Design review of an antibody Fv against a Gordonia DUF3263 domain-containing protein

The binder covers a mostly helical surface of the Gordonia DUF3263 domain-containing protein, where aromatic, aliphatic and charged side chains lie beside a short loop. All structures and effects on binding described here are a prediction model's estimates, not measurements.

Target sequence: MAERVDWSRERGAMLAFAMHWAPYGGGDPEDIWITFGISARTYFLRLQALLNQALPAGVDDDTWRRLQQLCADRLTTDPEVA

Starting Fv: VH: QVQLQESGPGLVKPSETLSLTCTVSGGSISSSSSSWGWIRQPPGKGLEWIGSIDDEGNARYNPSLKSRVTISVDTSKNQFSLKMNSMTAADTAVYYCARQGVDLLISSRDFSGFPLGYWGQGTLVTVSS VL: QSALTQPPSVSGAPGQRVAISCTGSSANIGAGNYVHWYQQLPRTAPKLLIYGNSNRPSGVPDRFSGSQSGTSASLVITGLQPEDEADYFCQSYDRSLRKPVFGTGTKVTVL

Co-folded model of the target and the binder:
């Protein structure tokens, strides 16, 4: 069995999760842990790195910017993440 | 391939603290996008999740055990550990370490949570006076 | 105490089909949380057999299959082999207990 999943699939899973939970504050630590098996802090740091890449086709600029802002807010102001 | 091995005492007196270490080889805790967990199995019985920790030291615990369990990680030694206080006869079990997490995900639509893809051999811990 | 219930044992002759149920609740399988299955051969650690309800890791034969419906899941073994004699556990996440939970376990006996 491969030790690591294809990173492109993991990035797709993270983006889908982020877009799904964006209206609800971006995901709570329980849902993040159920989905990815990692802490909310680790998740948002990896999501931030993903969101600093080029905008993927099919995602509008306003959506991308809102995700970036949500991720930054969670990393700086949320005591369960920061 | 990743391998895990538990080490620690096989006998603990009632009220004392269990201390176990899991050594990871064939892969690195710090280079993994996984979490590292502890599970126990009383003889002839089922499996109980104790808790897990990621490479940054963020731990999650079974709420029924949280008051007496601490899990820690030392990435420089490629190890993670379990301490469980106030042991009783009911804590007699085989203790397993395991790797869990995102590296088994296959698509964004099939979020699977934390399957336990790699397990140690297990170590029997008996609580007896 | 497990939130996931399995039959204590099932049996079949070589070549036959056996099915193992995993009965949960609205707090775990019924909440949309995936089910994983583990095979535990005698005196060994559990081994991941099925993850995400129905996916087989590399090296697991296709005679093992998993499915989920409602609050329950099922593991099916077709073409039963003597080496399939083992304990089988399901696992999911329980939102009420806020932890992963394992099923009560099923011993498969090959007659």

Residues are numbered sequentially along each chain, not by an antibody scheme. Binder residues are marked heavy or light. Each step alters the parent sequence, meaning the best design so far. The starting Fv has no reliable placement on the target, so its contacts are unknown.

Step 1. The replacements are heavy serine 108 to glutamine in CDR-H3 and light arginine 95 to asparagine in CDR-L3. Their predicted effect: unfavorable for binding. The variant also lacks a reliable placement and is dropped. It lengthens a polar side chain and removes a positive charge, and this step alone cannot separate those effects.

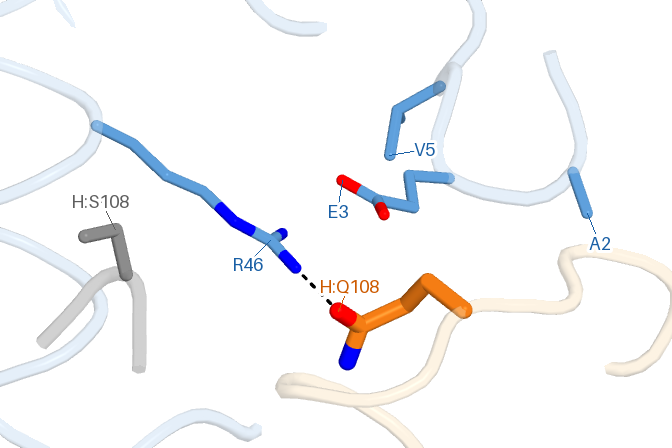
Heavy serine 108 (gray) to glutamine (orange), with target Ala2, Glu3, Val5 and Arg46 (blue) and the parent overlaid on the variant's pose. Only one of the repeated predictions is pictured each time, with dashes for its possible hydrogen bonds; the text goes by what most predictions agree on, which may be fewer bonds.

Step 2. Heavy serine 32 to glycine in CDR-H1 comes with heavy serine 108 to alanine and, in CDR-L3, light arginine 98 to histidine. Predicted binding after these replacements is weaker, so the parent sequence stays. Hydroxyl groups and a full positive charge are lost, but no dependable contacts show which matters.

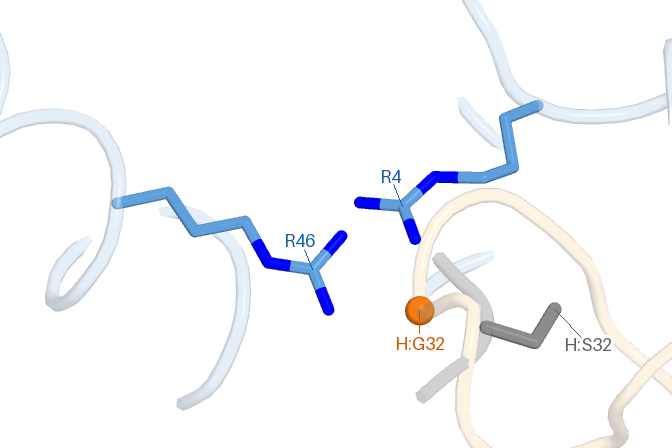
Heavy serine 32 to glycine, with target Arg4 and Arg46.

Step 3. If heavy serine 112 to threonine is applied in CDR-H3, binding is expected to stay about flat. The threonine grazes target Thr35, apparently too lightly for its extra methyl group to help, and is not kept.

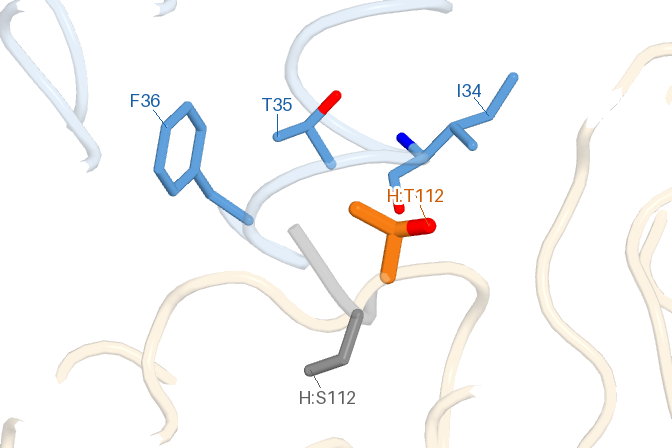
Heavy serine 112 to threonine, with target Ile34, Thr35 and Phe36.

Step 4. Light arginine 95 to lysine, in CDR-L3, weakens modelled binding to the target and is dropped. The variant's position is uncertain. Since lysine keeps the charge, arginine's reach or its broad, hydrogen-bonding guanidinium group may matter here.

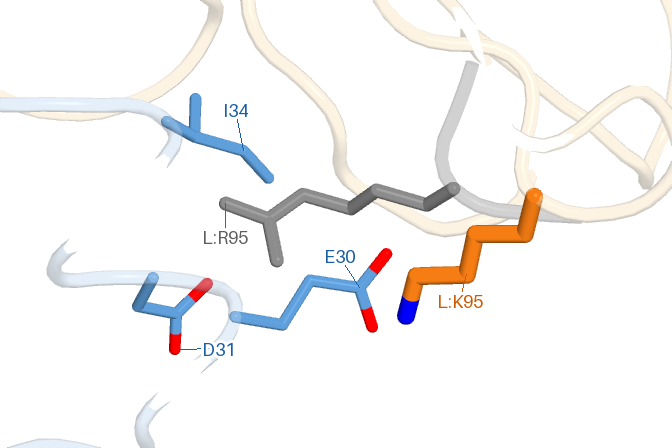
Light arginine 95 to lysine, with target Glu30, Asp31 and Ile34.

Step 5. Heavy serine 112 to arginine is predicted, relative to the parent sequence, to be roughly neutral for binding. The arginine rests against target Ile34 but is not kept. With threonine also tolerated, this CDR-H3 position seems fairly indifferent to side-chain size.

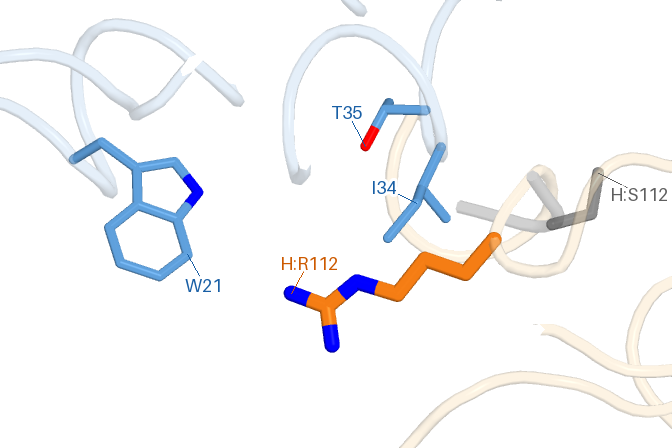
Heavy serine 112 to arginine, with target Trp21, Ile34 and Thr35.

Step 6. Our calculations indicate that heavy serine 107 to histidine, in CDR-H3, is about neutral toward complex formation. The ring finds no lasting partner on the target, which probably explains the result. Serine stays.

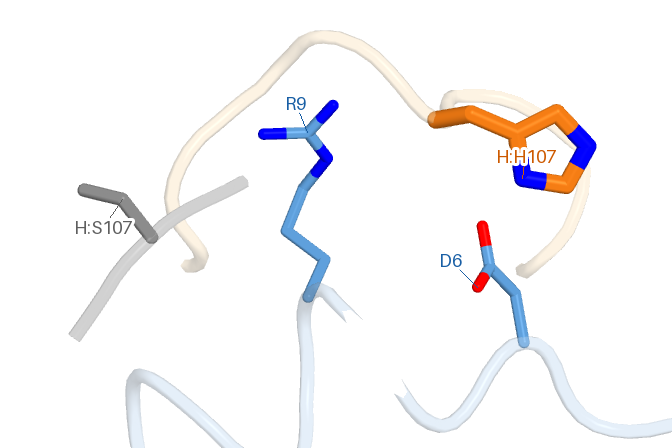
Heavy serine 107 to histidine, with target Asp6 and Arg9.

Step 7. Heavy serine 108 to glutamine now comes alone. Its predicted effect: essentially neutral for binding. The glutamine makes no consistent target contact and is not kept. By inference, the loss in step 1 owes more to replacing light Arg95.

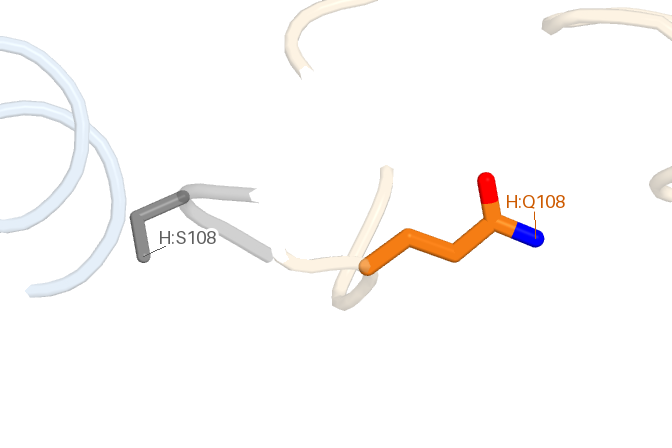
Heavy serine 108 to glutamine, with no target residue near enough to draw.

Step 8. Heavy aspartate 103 to valine and heavy leucine 104 to lysine, both in CDR-H3, accompany light arginine 95 to glycine. Computed binding after these replacements is weaker, and none is kept. No trustworthy complex emerges. Losing light Arg95 fits steps 1 and 4, though the more positive CDR-H3 could also contribute.

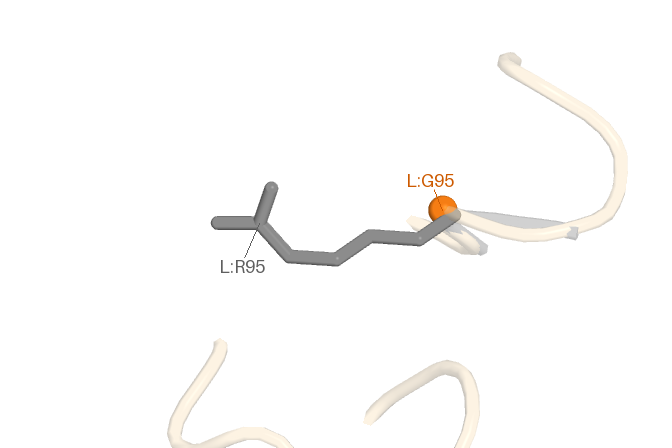
Light arginine 95 to glycine, with no target residue in drawing range.

Step 9. If heavy isoleucine 106 to leucine in CDR-H3 is applied with light proline 57 to isoleucine and light serine 58 to arginine in CDR-L2, binding is expected to stay about level. The placement remains unresolved, so contacts offer no explanation. The parent sequence stands.

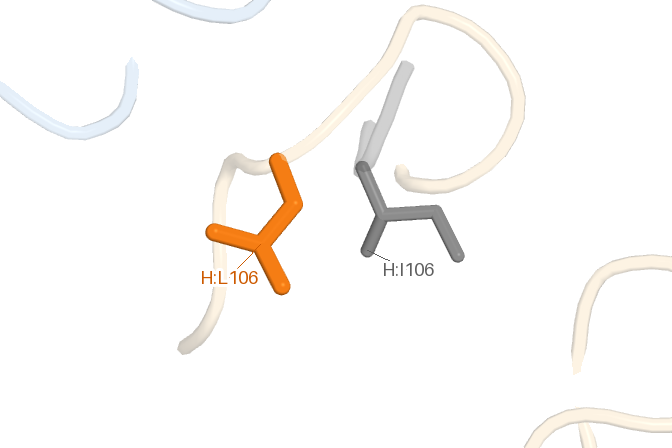
Heavy isoleucine 106 to leucine, with no target residue close enough to show.

Step 10. Heavy serine 112 to aspartate and heavy glycine 113 to leucine in CDR-H3 join light tyrosine 93 to asparagine in CDR-L3. The set weakens predicted binding and is dropped, with the complex still ill defined. Added negative charge, lost backbone freedom or the missing aromatic ring could each be responsible.

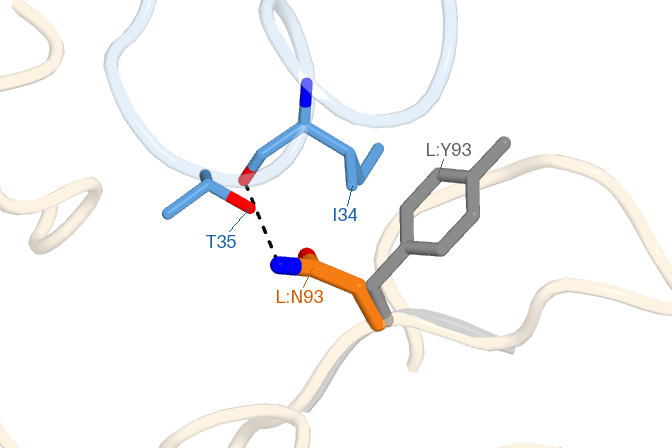
Light tyrosine 93 to asparagine, with target Ile34 and Thr35.

Step 11. Heavy serine 33 to isoleucine, in CDR-H1, is predicted to be beneficial for binding relative to the parent sequence. The Fv now takes a well-defined position. Heavy Ile33 lies against target Glu10, Met14, Phe36 and Ile38, and its backbone hydrogen-bonds to that glutamate. A branched, nonpolar side chain probably anchors the loop on a hydrophobic patch that serine is too small and polar to cover. This becomes the parent sequence.

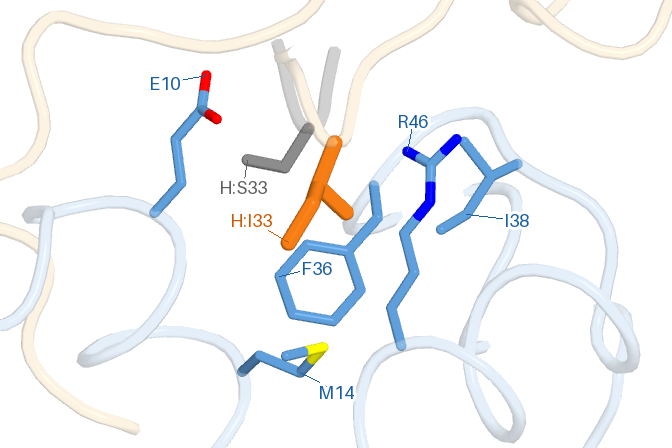
Heavy serine 33 to isoleucine, with target Glu10, Met14, Phe36 and Ile38.

Step 12. Heavy arginine 60 to leucine replaces a CDR-H2 residue that leans on target Trp33. Our calculations indicate that this strongly disfavors complex formation. The Fv loses its reliable placement, and arginine stays. Leucine may be too short, or lack the flat face that arginine can offer an indole ring.

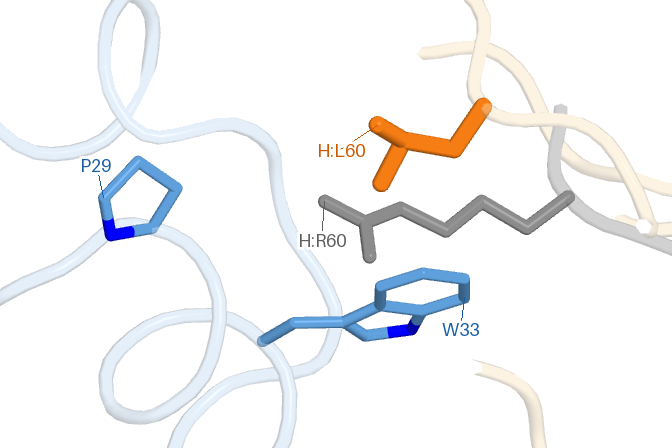
Heavy arginine 60 to leucine, with target Pro29 and Trp33.

Step 13. Heavy arginine 60 to threonine alters the same contact with target Trp33. Its predicted effect: strongly unfavorable for binding. The variant has no settled position and is dropped. Since a polar and a nonpolar substitute both fare badly, reach and shape seem to matter more than polarity.

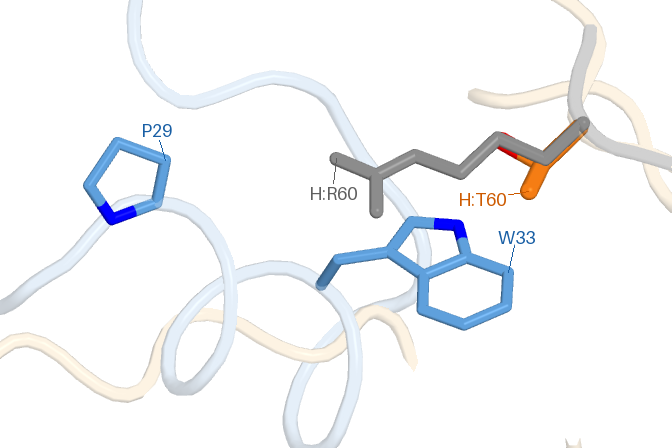
Heavy arginine 60 to threonine, with target Pro29 and Trp33.

Step 14. Heavy serine 35 to glycine in CDR-H1 is paired with light arginine 98 to lysine in CDR-L3. The serine sits against target Gly37, and the arginine just brushes target Glu30. Predicted binding after these replacements is stronger, and both are carried forward. Heavy Gly35 forms a main-chain hydrogen bond with the backbone of target Phe36, while light Lys98 keeps the faint contact. Heavy Val102 also meets target Phe36, although heavy Glu56 loses its hydrogen bond to target Thr42 and heavy Leu104 leaves target Arg9. Removing the serine side chain plausibly lets the backbones approach, but neither replacement is tested alone.

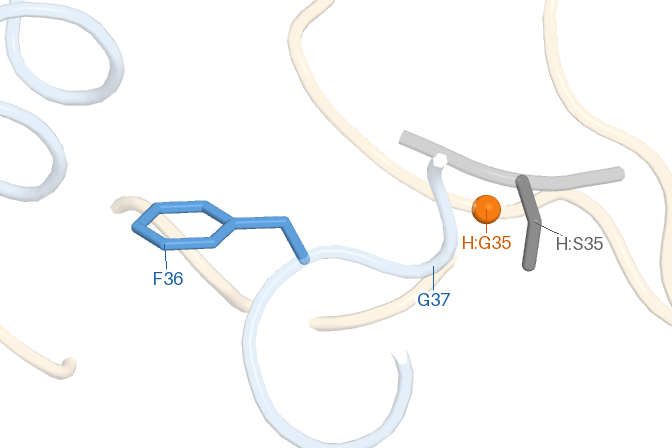
Heavy serine 35 to glycine, with target Phe36 and Gly37.

Step 15. The replacements are heavy isoleucine 33 to valine, heavy asparagine 58 to serine in CDR-H2, and heavy serine 112 to proline. In the parent sequence, the isoleucine contacts target Glu10, Met14 and Phe36, the asparagine skims target Ser39 and Thr42, and the serine grazes target Thr35. If all three are applied, binding is expected to go up, and they are kept. Heavy Val33 holds the same packing and restores the backbone hydrogen bond to target Glu10 seen in step 11. Heavy Ser58 only brushes target Ser39, and heavy Pro112 has no persistent contact. Heavy Asp54 gains hydrogen bonds to target Ser39 and Thr42. Smaller side chains may seat the loops better, or proline may stiffen CDR-H3, but the credit cannot be divided.

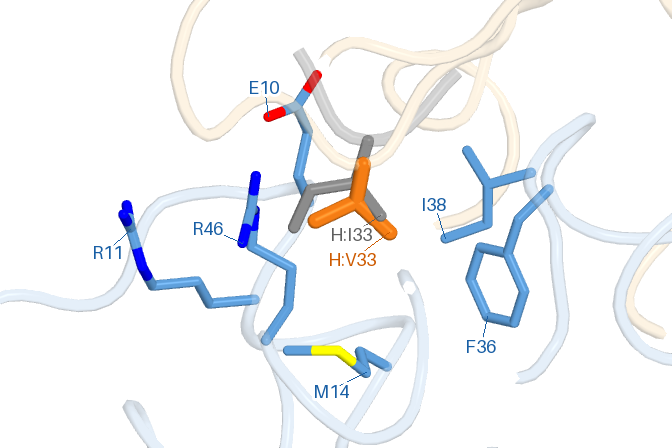
Heavy isoleucine 33 to valine, with target Glu10, Met14, Phe36 and Ile38.

Step 16. Heavy arginine 60 to tryptophan changes the CDR-H2 side chain resting on target Trp33. It strengthens modelled binding and enters the parent sequence. The tryptophan keeps that contact and extends to target Ile38 and Ser39. Heavy Ser34 gains a hydrogen bond between its backbone and that of target Phe36, while heavy Asp54 loses the bonds gained in step 15. Like arginine, and unlike leucine or threonine, tryptophan is large with a flat end, and its broader face probably covers this patch better. Positive charge appears unnecessary here.

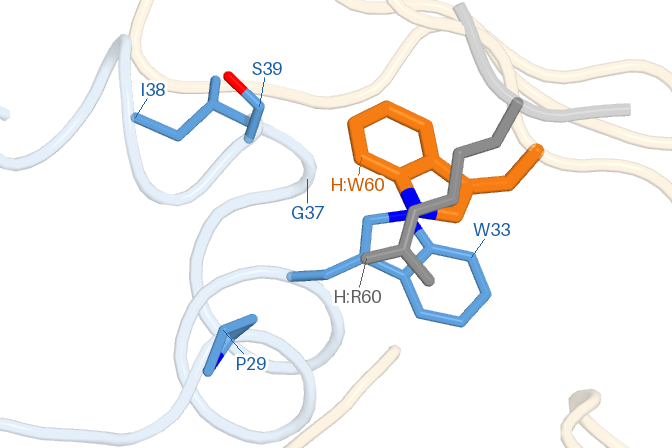
Heavy arginine 60 to tryptophan, with target Pro29, Trp33, Gly37, Ile38 and Ser39.

Step 17. Heavy glutamine 100 to histidine replaces a CDR-H3 side chain that hydrogen-bonds to the backbone of target Trp33 and Ile34. Relative to the parent sequence, it is predicted to be highly detrimental to binding, and glutamine stays. The histidine touches target Gly37 but loses those bonds. Heavy Val33 and Ser34 lose their packing and backbone bond, respectively, with target Phe36, and heavy Glu56 loses its salt bridge to target Arg46. Renewed hydrogen bonds from heavy Asp54 to target Ser39 and Thr42 do not compensate. The rigid ring probably cannot reproduce the amide's geometry and unsettles neighboring loops.

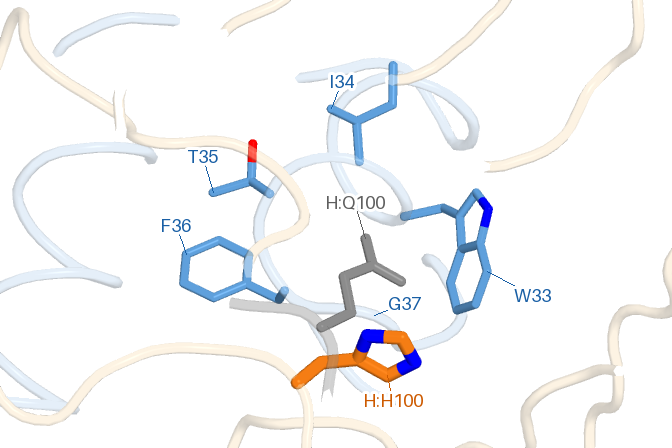
Heavy glutamine 100 to histidine, with target Trp33 through Gly37.

The best design overall comes from step 16, with a confidently modelled interface and far better predicted binding than the start. It carries heavy Val33, Gly35, Ser58, Trp60 and Pro112, and light Lys98.

Final Fv: VH: QVQLQESGPGLVKPSETLSLTCTVSGGSISSSVSGWGWIRQPPGKGLEWIGSIDDEGSAWYNPSLKSRVTISVDTSKNQFSLKMNSMTAADTAVYYCARQGVDLLISSRDFPGFPLGYWGQGTLVTVSS VL: QSALTQPPSVSGAPGQRVAISCTGSSANIGAGNYVHWYQQLPRTAPKLLIYGNSNRPSGVPDRFSGSQSGTSASLVITGLQPEDEADYFCQSYDRSLKKPVFGTGTKVTVL

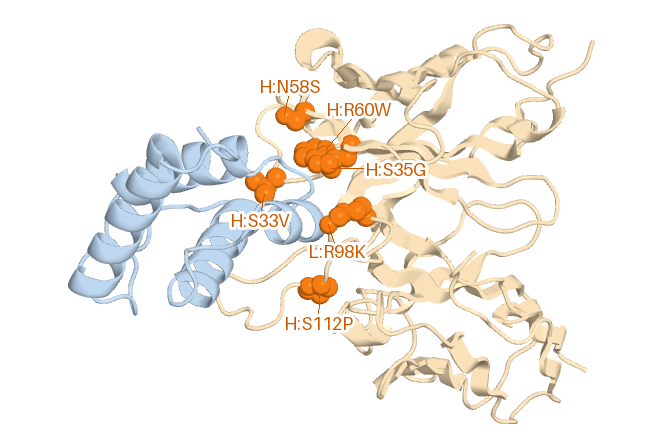
The final complex, with the target pale blue, the binder pale orange and side chains that differ from the start as orange spheres.

The predictions favor a binder that fits closely around target Trp33 through Ser39. They prefer a branched hydrophobic residue at heavy 33 against target Met14 and Phe36, a large, flat side chain at heavy 60 against target Trp33, and glutamine at heavy 100 to bond with the target backbone. Glycine at heavy 35 may ease that approach. In the final model, heavy Trp49, heavy Phe114 and light Tyr93 also surround target Trp33, while heavy Phe111 covers target Ala16, Phe17 and His20, though none is tested alone.

Complementary charges complete the modelled interface. Light Arg95 pairs with target Glu30 and Asp31, light Lys98 with target Glu30, heavy Arg99 with target Glu10, and heavy Asp55 and Glu56 with target Arg46. The predictions argue against leucine or threonine at heavy 60, histidine at heavy 100, and replacing light Arg95, even with lysine. The single replacements tried at heavy 107, 108 and 112 offer no clear predicted gain.